# Nanobody substitutions at a strand and helix of a thioesterase domain-containing protein

A protein surface that combines a strand, a helix and adjoining loops poses a mixed chemical problem. Its polar groups need hydrogen-bond partners to replace the water they lose on binding, while its nonpolar groups need side chains of matching shape. Here a nanobody (VHH) faces such a site on a thioesterase domain-containing protein. All structures are computed, and each reported effect reflects a prediction about the interface rather than a measurement.

Target sequence: MKKDALAGHLGIKLLEVKSGYAKATVKITKQLLNGAGVTHGGTIFSLADVVLAAASNSHGPLALALDVNIHFLKTTKEGAILTATATEDNLTRKTGLYRMEVKDDRDTLIAIAEGLVYRMDN

Starting nanobody: EVQLVESGGGLVQAGGSLRLSCAASGFTVSDYYMGWYRQAPGKQRVVVASIIESGSIDYPDSVKGRFTISRDNAKNTVYLQMNSLKPEDTAVYYCAKTEFGGMGGNYHWGQGTQVTVSS

Here is the predicted structure of the unmutated complex.
């Protein structure tokens, strides 16, 4: 996880991985803002993607994202600490479905996402 | 070049113990999601222990309390202590370095070590 070049560049830190679950955090620096001076949507998505990848790859079979949707619900600014979780809603031999929530340091919901992954035979 | 070499497998009676070692080269084990996986004949490879960069550890219920993952950063080695072994634990055991990113991930596997638990 540390050698994910984008996650490393953004300062995303993986906090926990369990079967079908993951948690990660990022501190919002100046470099992670958009032109309006608030947290870039791409930063928020990247944090959600990290927990999706970790949670879906927590079982042994390689899992690849097929589809991700995200809803941005509140803005945040430099200095915010964002935490994302992924939880597993459904798992079959070939697919996995995950819900990701991104919250700030006051437990306010910042974004919610869903991810569908394809699971490879190993 | 990334290499993972498992050792420590063998034949053991039920109730016995084994300690597996995973010697890593080409990367630092504490920088990555490291795991032990097992594969019984005709089955998928499944995780039995994991440790992430921060030191957070997880086990599936089937081995929790019996298996312990650890790492020795000075030796760049990950271990799996297996206690109270059962015939159901019979499998090839693999160590892996996992990389996640973007639309998926990648596993770097060792060659595996056989564990056979006799009744």
């Amino acid at each position: 996880m540390k050698k994910d070049a984008l996650a490393g560049h953004l300062g995303i830190k993986l906090l926990e991985v369990k079967s079908g679950y993951a948690k990660a955090t990022v501190k919002i620096t100046k470099q992670l803002l958009n032109g309006a001076g608030v947290t870039h949507g791409g930063t928020i998505f990247s944090l959600a993607d990290v927990v999706l990848a970790a949670a879906s790859n927590s079982h042994g079979p390689l899992a690849l994202a097929l589809d991700v949707n995200i809803h941005f619900l509140k803005t945040t600014k430099e200095g915010a600490i964002l935490t994302a979780t992924a939880t597993e809603d459904n798992l079959t031999r070939k697919t996995g479905l995950y819900r990701m929530e991104v919250k700030d340091d006051r437990d306010t919901l910042i974004a919610i996402a869903e991810g569908l992954v394809y699971r490879m035979d190993n | 070049e990334v290499q993972l070499v498992e050792s420590g497998g063998g034949l053991v009676q039920a109730g016995g113990s084994l300690r597996l070692s995973c010697a890593a080269s080409g990367f630092t084990v504490s920088d990555y999601y490291m795991g032990w996986y097992r594969q019984a004949p005709g089955k998928q490879r499944v995780v039995v222990a994991s440790i992430i960069e921060s030191g957070s550890i997880d086990y599936p219920d089937s081995v929790k309390g019996r298996f312990t993952i650890s790492r020795d950063n000075a030796k760049n080695t990950v271990y799996l202590q297996m206690n109270s072994l059962k015939p159901e634990d019979t499998a090839v055991y693999y160590c892996a370095k996992t990389e996640f990113g973007g639309m998926g991930g990648n596993y770097h596997w060792g060659q595996g070590t056989q564990v056979t638990v006799s009744s």

Numbering is sequential along each chain and follows no antibody scheme. Residues belong to the nanobody unless marked as the target's.

## CDR2 and the target strand

Candidate 1 carries S50->M, at a CDR2 serine that only grazes target V17. Predicted binding is weaker than for the starting design, which is retained. The variant has no reliable modelled placement, so contacts cannot explain the loss.

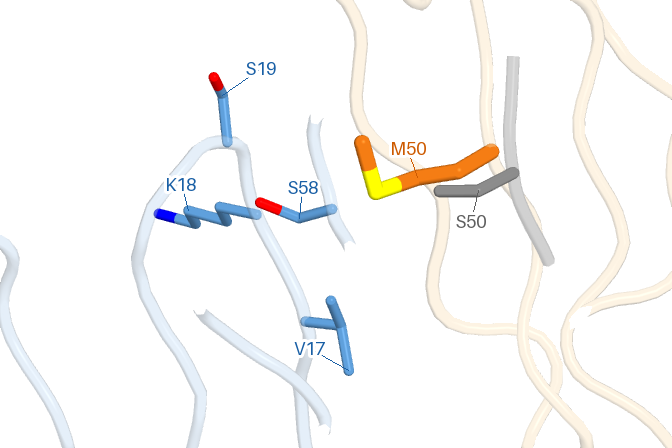
S50->M is shown with the old side chain in gray, the new one in orange and target V17, K18, S19 and S58 in blue. Throughout, dashed lines are the polar contacts of just the one model drawn; the discussion ignores those that don't recur across predictions.

Candidate 2 carries I52->T/S54->T in CDR2. I52 lies along target L14, L15, E16 and V17, while S54 brushes target L14 and L15. Computed binding goes up sharply, and this becomes the best design so far. Both threonines and the intervening E53 now hydrogen-bond to the backbone of target L14, and Y33 packs against that leucine. Small polar side chains probably suit the strand's available backbone, although neither substitution is tested alone.

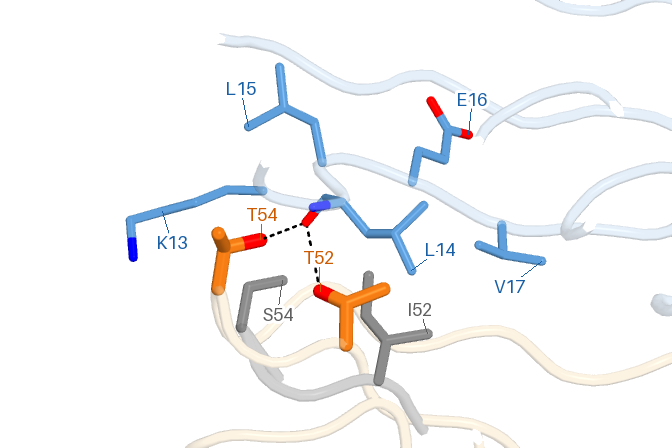
I52->T/S54->T is shown beside the target strand from K13 to V17.

## CDR3 and the far end of CDR2

Candidate 3 introduces G105->A/Y107->V in CDR3. G105 lightly contacts target N57, L62 and A63, while Y107 hydrogen-bonds to target N57 and rests against it and L62. Predicted binding is stronger, and both substitutions are carried forward. A105 packs against target N57, V107 makes no lasting contact, and M103 reaches target V68. The new packing may outweigh the lost tyrosine contacts.

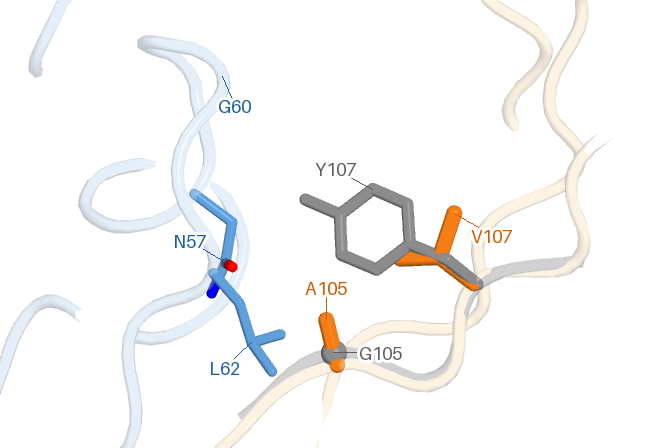
G105->A/Y107->V is shown with target N57, G60 and L62.

Candidate 4 combines F100->W/G101->I in CDR3. F100 sits against target L14 and the helix residues A53, A54 and N57, and G101 skims target D49, V50 and A53. The pair is predicted to be severely damaging and is not kept. No dependable binding arrangement emerges. Crowding against the helix is plausible, but either enlargement could be responsible.

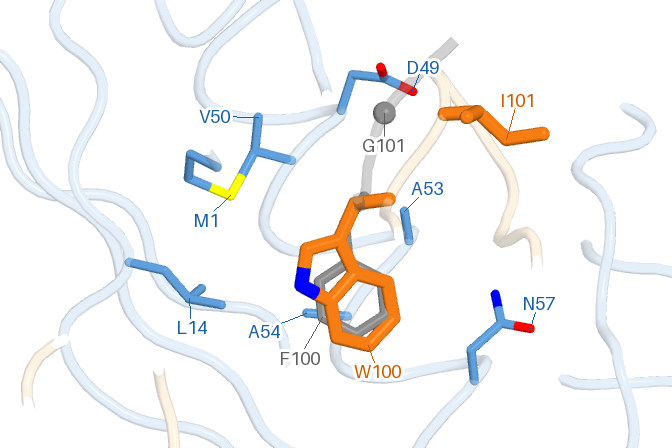
F100->W/G101->I is shown near target L14, D49, V50, A53, A54 and N57.

Candidate 5 carries S56->I/M103->S. In CDR2, S56 hydrogen-bonds to the backbone of target L15. In CDR3, M103 packs against target F45, A65 and V68, and its backbone bonds to target D49 and A65. Predicted binding is greatly reduced. I56 trades its hydrogen bond for packing against target L15 and E16. S103 keeps the backbone bonds and adds a bond to target D49, but no longer reaches F45 or V68. Either trade could be costly.

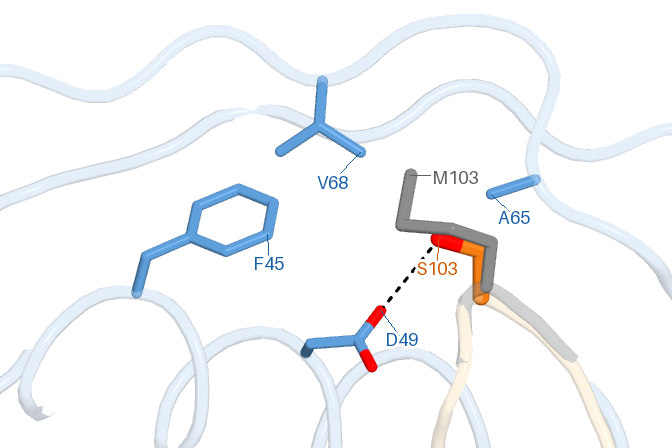
M103->S is shown with target F45, D49, A65 and V68.

Candidate 6 makes the CDR2 substitution D58->P, where aspartate lies against target K18. Computed binding goes down steeply, and the nanobody cannot be placed with confidence. Proline removes a backbone NH and restricts the chain's geometry, which may distort this segment.

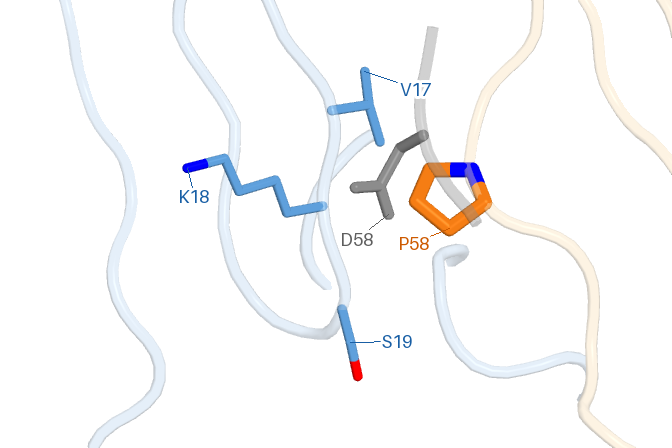
D58->P is shown beside target V17, K18 and S19.

## The base and middle of CDR3

Candidate 7 carries T98->V at the base of CDR3, where threonine has no persistent target contact. The substitution is predicted to be advantageous and joins the best design so far. V98 also stays clear of the target, while T52 gains packing against target V17 and M103 loses it against target V68. These shifts do not clearly explain the gain, which may reflect how a nonpolar residue of similar shape supports the loop.

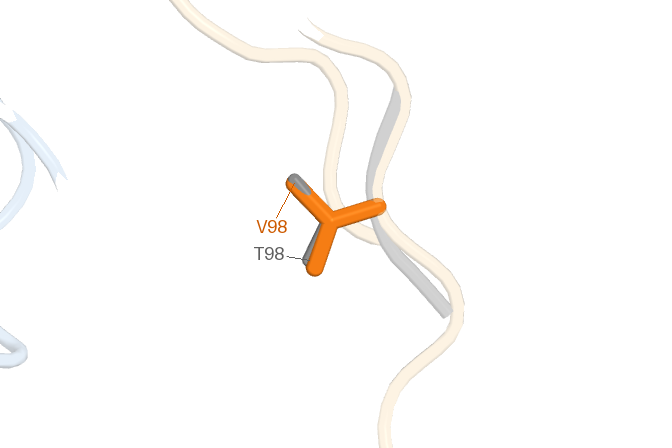
T98->V is shown with no target residue close enough to draw.

Candidate 8 introduces F100->Y/G104->S. F100 contacts target L14, A53, A54 and N57, whereas G104 only brushes target A53, N57, A63 and L64. Predicted binding is much weaker. Y100 keeps the same partners and S104 remains marginal, but framework Y37 loses contact with target G60, as does T52 with target V17. Either added hydroxyl might be hard to accommodate, shifting the nanobody.

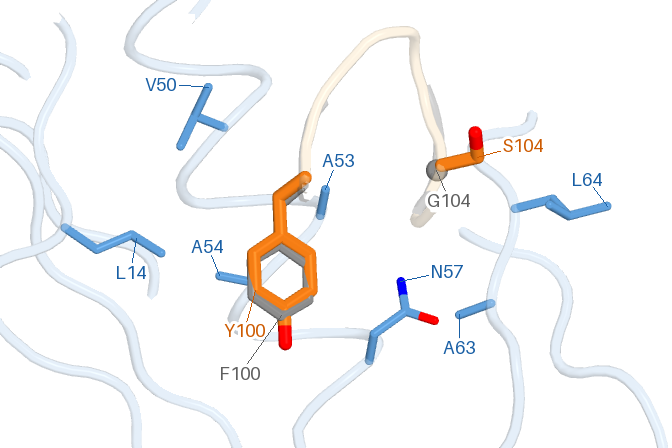
F100->Y/G104->S is shown with target L14, A53, A54, N57, A63 and L64.

Candidate 9 carries M103->S alone. The methionine now packs only against target A65, with backbone bonds to target D49 and A65. Predicted binding is essentially unchanged, and methionine stays. Serine loses the packing but preserves both bonds, suggesting that the main chain matters most here. This points toward S56->I as the liability in candidate 5, although that background gives M103 more contacts to lose.

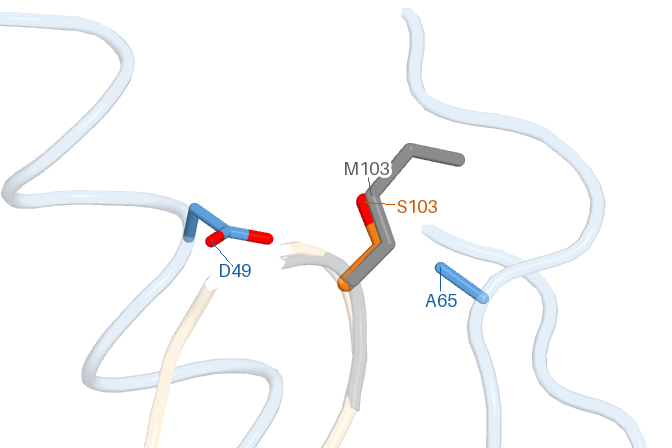
M103->S is shown beside target D49 and A65.

## Position 54 and the CDR3 glycines

Candidate 10 combines T54->L/G101->T. T54 hydrogen-bonds to the backbone of target L14, and G101 grazes target D49, V50 and A53. The pair is predicted to weaken binding greatly. Both new residues make only glancing contact, and Y33 and T52 also disengage from target L14. Leucine cannot replace the hydroxyl's bond, though a side chain at 101 could also disturb the fit.

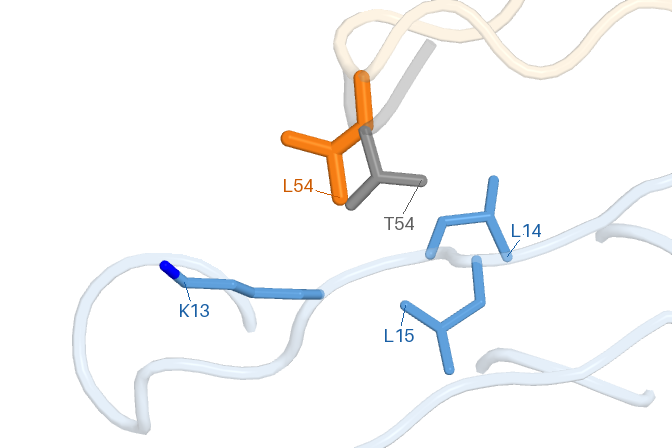
T54->L is shown with target K13, L14 and L15.

Candidate 11 changes the same strand-bonding threonine and helix-facing glycine through T54->A/G101->I. Computed binding goes far down. Both replacements scarcely meet the target, and positions 52, 53 and 54 all lose their bonds to target L14. Alanine is small, so bulk at 54 is a less likely cause than the missing hydroxyl or the replaced glycine.

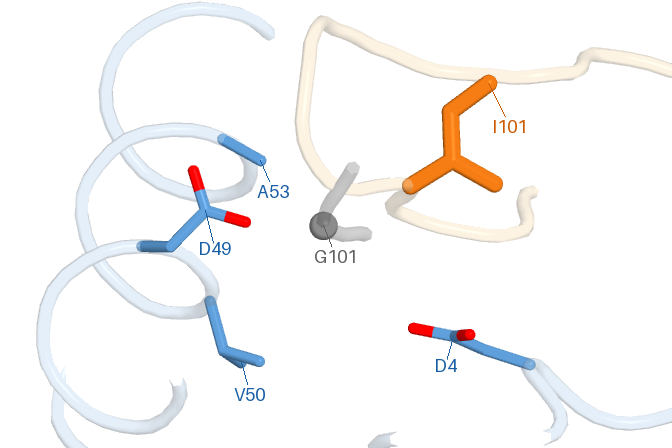
G101->I is shown with target D4, D49, V50 and A53.

Candidate 12 carries T54->L/G102->R. T54 bonds to target L14, and the backbone of G102 bonds to target D49. Predicted binding is sharply reduced. L54 packs against target K13, but neither it nor T52 bonds to target L14. R102 keeps the backbone bond without forming a salt bridge to target D49. The lost strand bonds may explain the result, although a cost from arginine cannot be excluded.

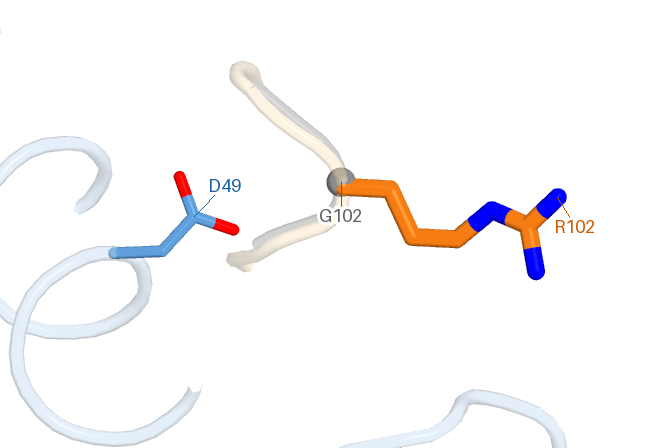
G102->R is shown next to target D49.

## The helix face and its surroundings

Candidate 13 carries F100->L, replacing the ring that spans target L14, A53, A54 and N57. This single substitution is predicted to be highly damaging. Leucine reaches only the two alanines, and new packing between framework R45 and target N122 does not compensate. Hydrophobicity alone seems insufficient without the ring's reach from helix to strand.

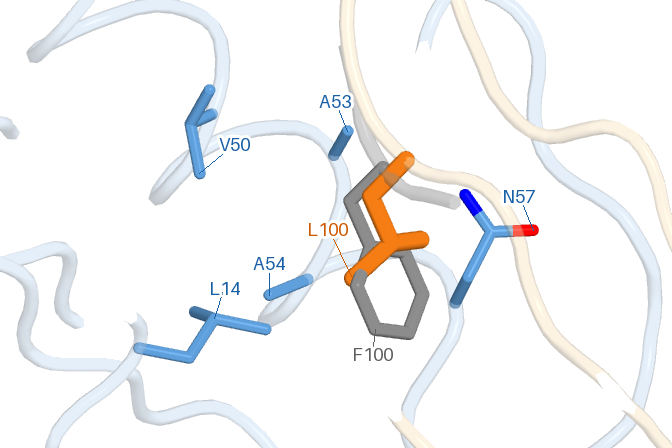
F100->L is shown among target L14, V50, A53, A54 and N57.

Candidate 14 replaces the same bridging ring through F100->T. Predicted binding is far weaker, and no trustworthy placement is obtained. A short, partly polar side chain presumably cannot cover the surface that phenylalanine occupies.

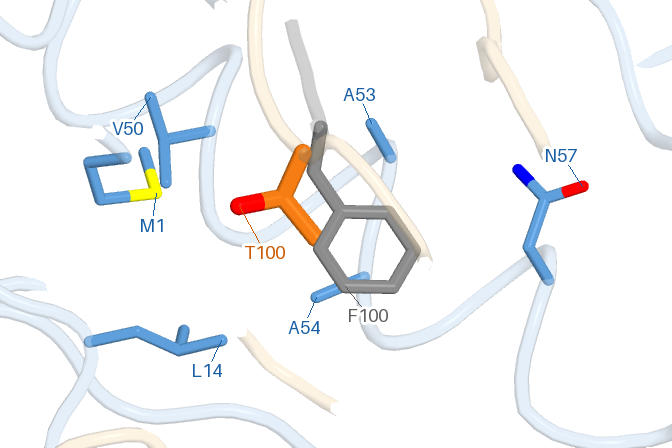
F100->T is shown with target M1, L14, V50, A53, A54 and N57.

Candidate 15 introduces D58->N/V107->Y. D58 rests against target K18, and V107 has no regular partner. The pair is predicted to be tolerated, with about the same binding, and is not adopted. N58 contacts target V17 and K18, while Y107 bonds to target N57 and packs against L62. Lost packing by T52 and M103 may offset these gains, and a negative charge at 58 appears dispensable in this combination.

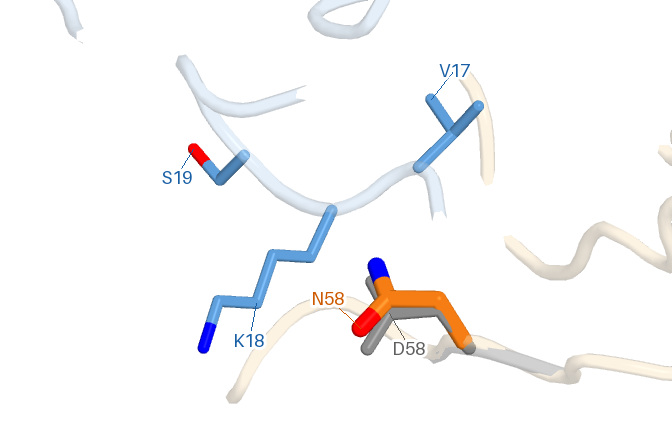
D58->N is shown beside target V17, K18 and S19.

Candidate 16 combines D58->N/F100->I, altering the contact with target K18 and the ring between helix and strand. Computed binding goes down markedly. N58 again contacts target V17 and K18, but I100 reaches only target A53 and A54. Target L14 also loses packing from Y33 and bonds from T52 and E53. Given candidates 13 and 15, removal of the ring is the likelier cause.

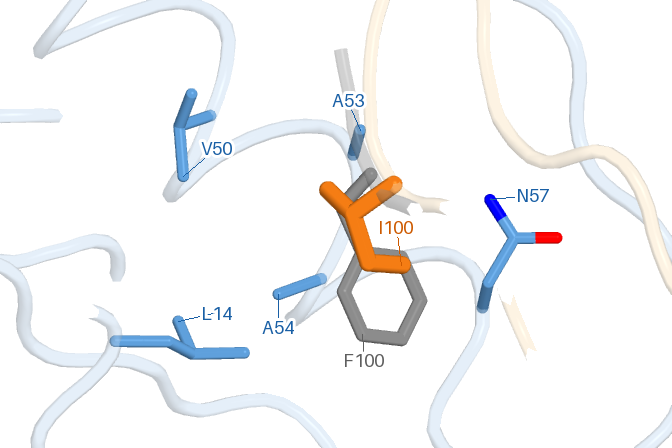
F100->I is shown among target L14, V50, A53, A54 and N57.

Candidate 17 carries G101->I/M103->S. G101 skims target D49, V50 and A53, while M103 bonds through its backbone to target D49 and A65. Predicted binding is greatly reduced. I101 finds no stable partner, S103 holds only target A65, and T52 loses its bond to target L14. Because M103->S alone is neutral in this background, G101->I is the probable cause, perhaps by forcing a different loop shape.

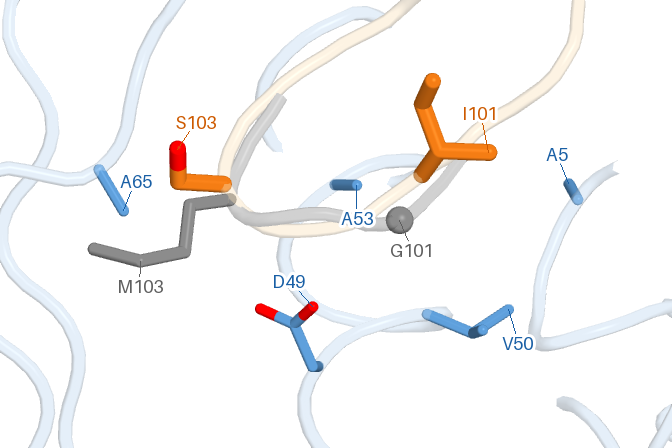
G101->I/M103->S is shown with target A5, D49, V50, A53 and A65.

## The interface as a whole

Candidate 7 ranks highest overall and carries I52->T/S54->T/T98->V/G105->A/Y107->V. Its interface is confidently modelled, and its predicted binding is much stronger than that of the starting nanobody.

Final nanobody: EVQLVESGGGLVQAGGSLRLSCAASGFTVSDYYMGWYRQAPGKQRVVVASITETGSIDYPDSVKGRFTISRDNAKNTVYLQMNSLKPEDTAVYYCAKVEFGGMGANVHWGQGTQVTVSS

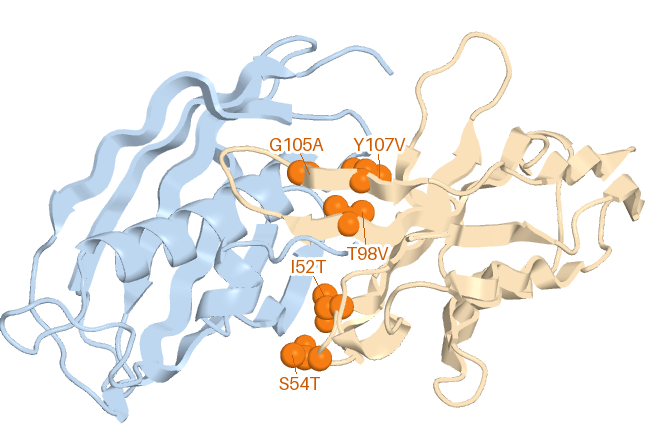
The final complex is shown with the target in pale blue, the nanobody in pale orange and side chains that differ from the start as orange spheres.

Along the target strand, the predictions favor small hydroxyl-bearing side chains. T52 and T54 join E53 in bonding to the backbone of target L14, and S56 bonds to that of target L15. Y33 adds packing on the strand, while framework Y37, Q39 and V47 meet the target's loops. Against the helix, they favor phenylalanine at 100, glycine at 101, and a backbone at 102 and 103 that can bond to target D49 and A65.

Valine is preferred at 98, and A105 with V107 is favored as a pair. There is latitude for serine at 103, or for asparagine at 58 together with tyrosine at 107. The predictions argue against methionine at 50, proline at 58, smaller nonaromatic residues at 100 and bulk at 101. On the evidence of paired substitutions only, they also disfavor nonpolar residues at 54 and 56, larger rings at 100, and replacement of G102 or G104.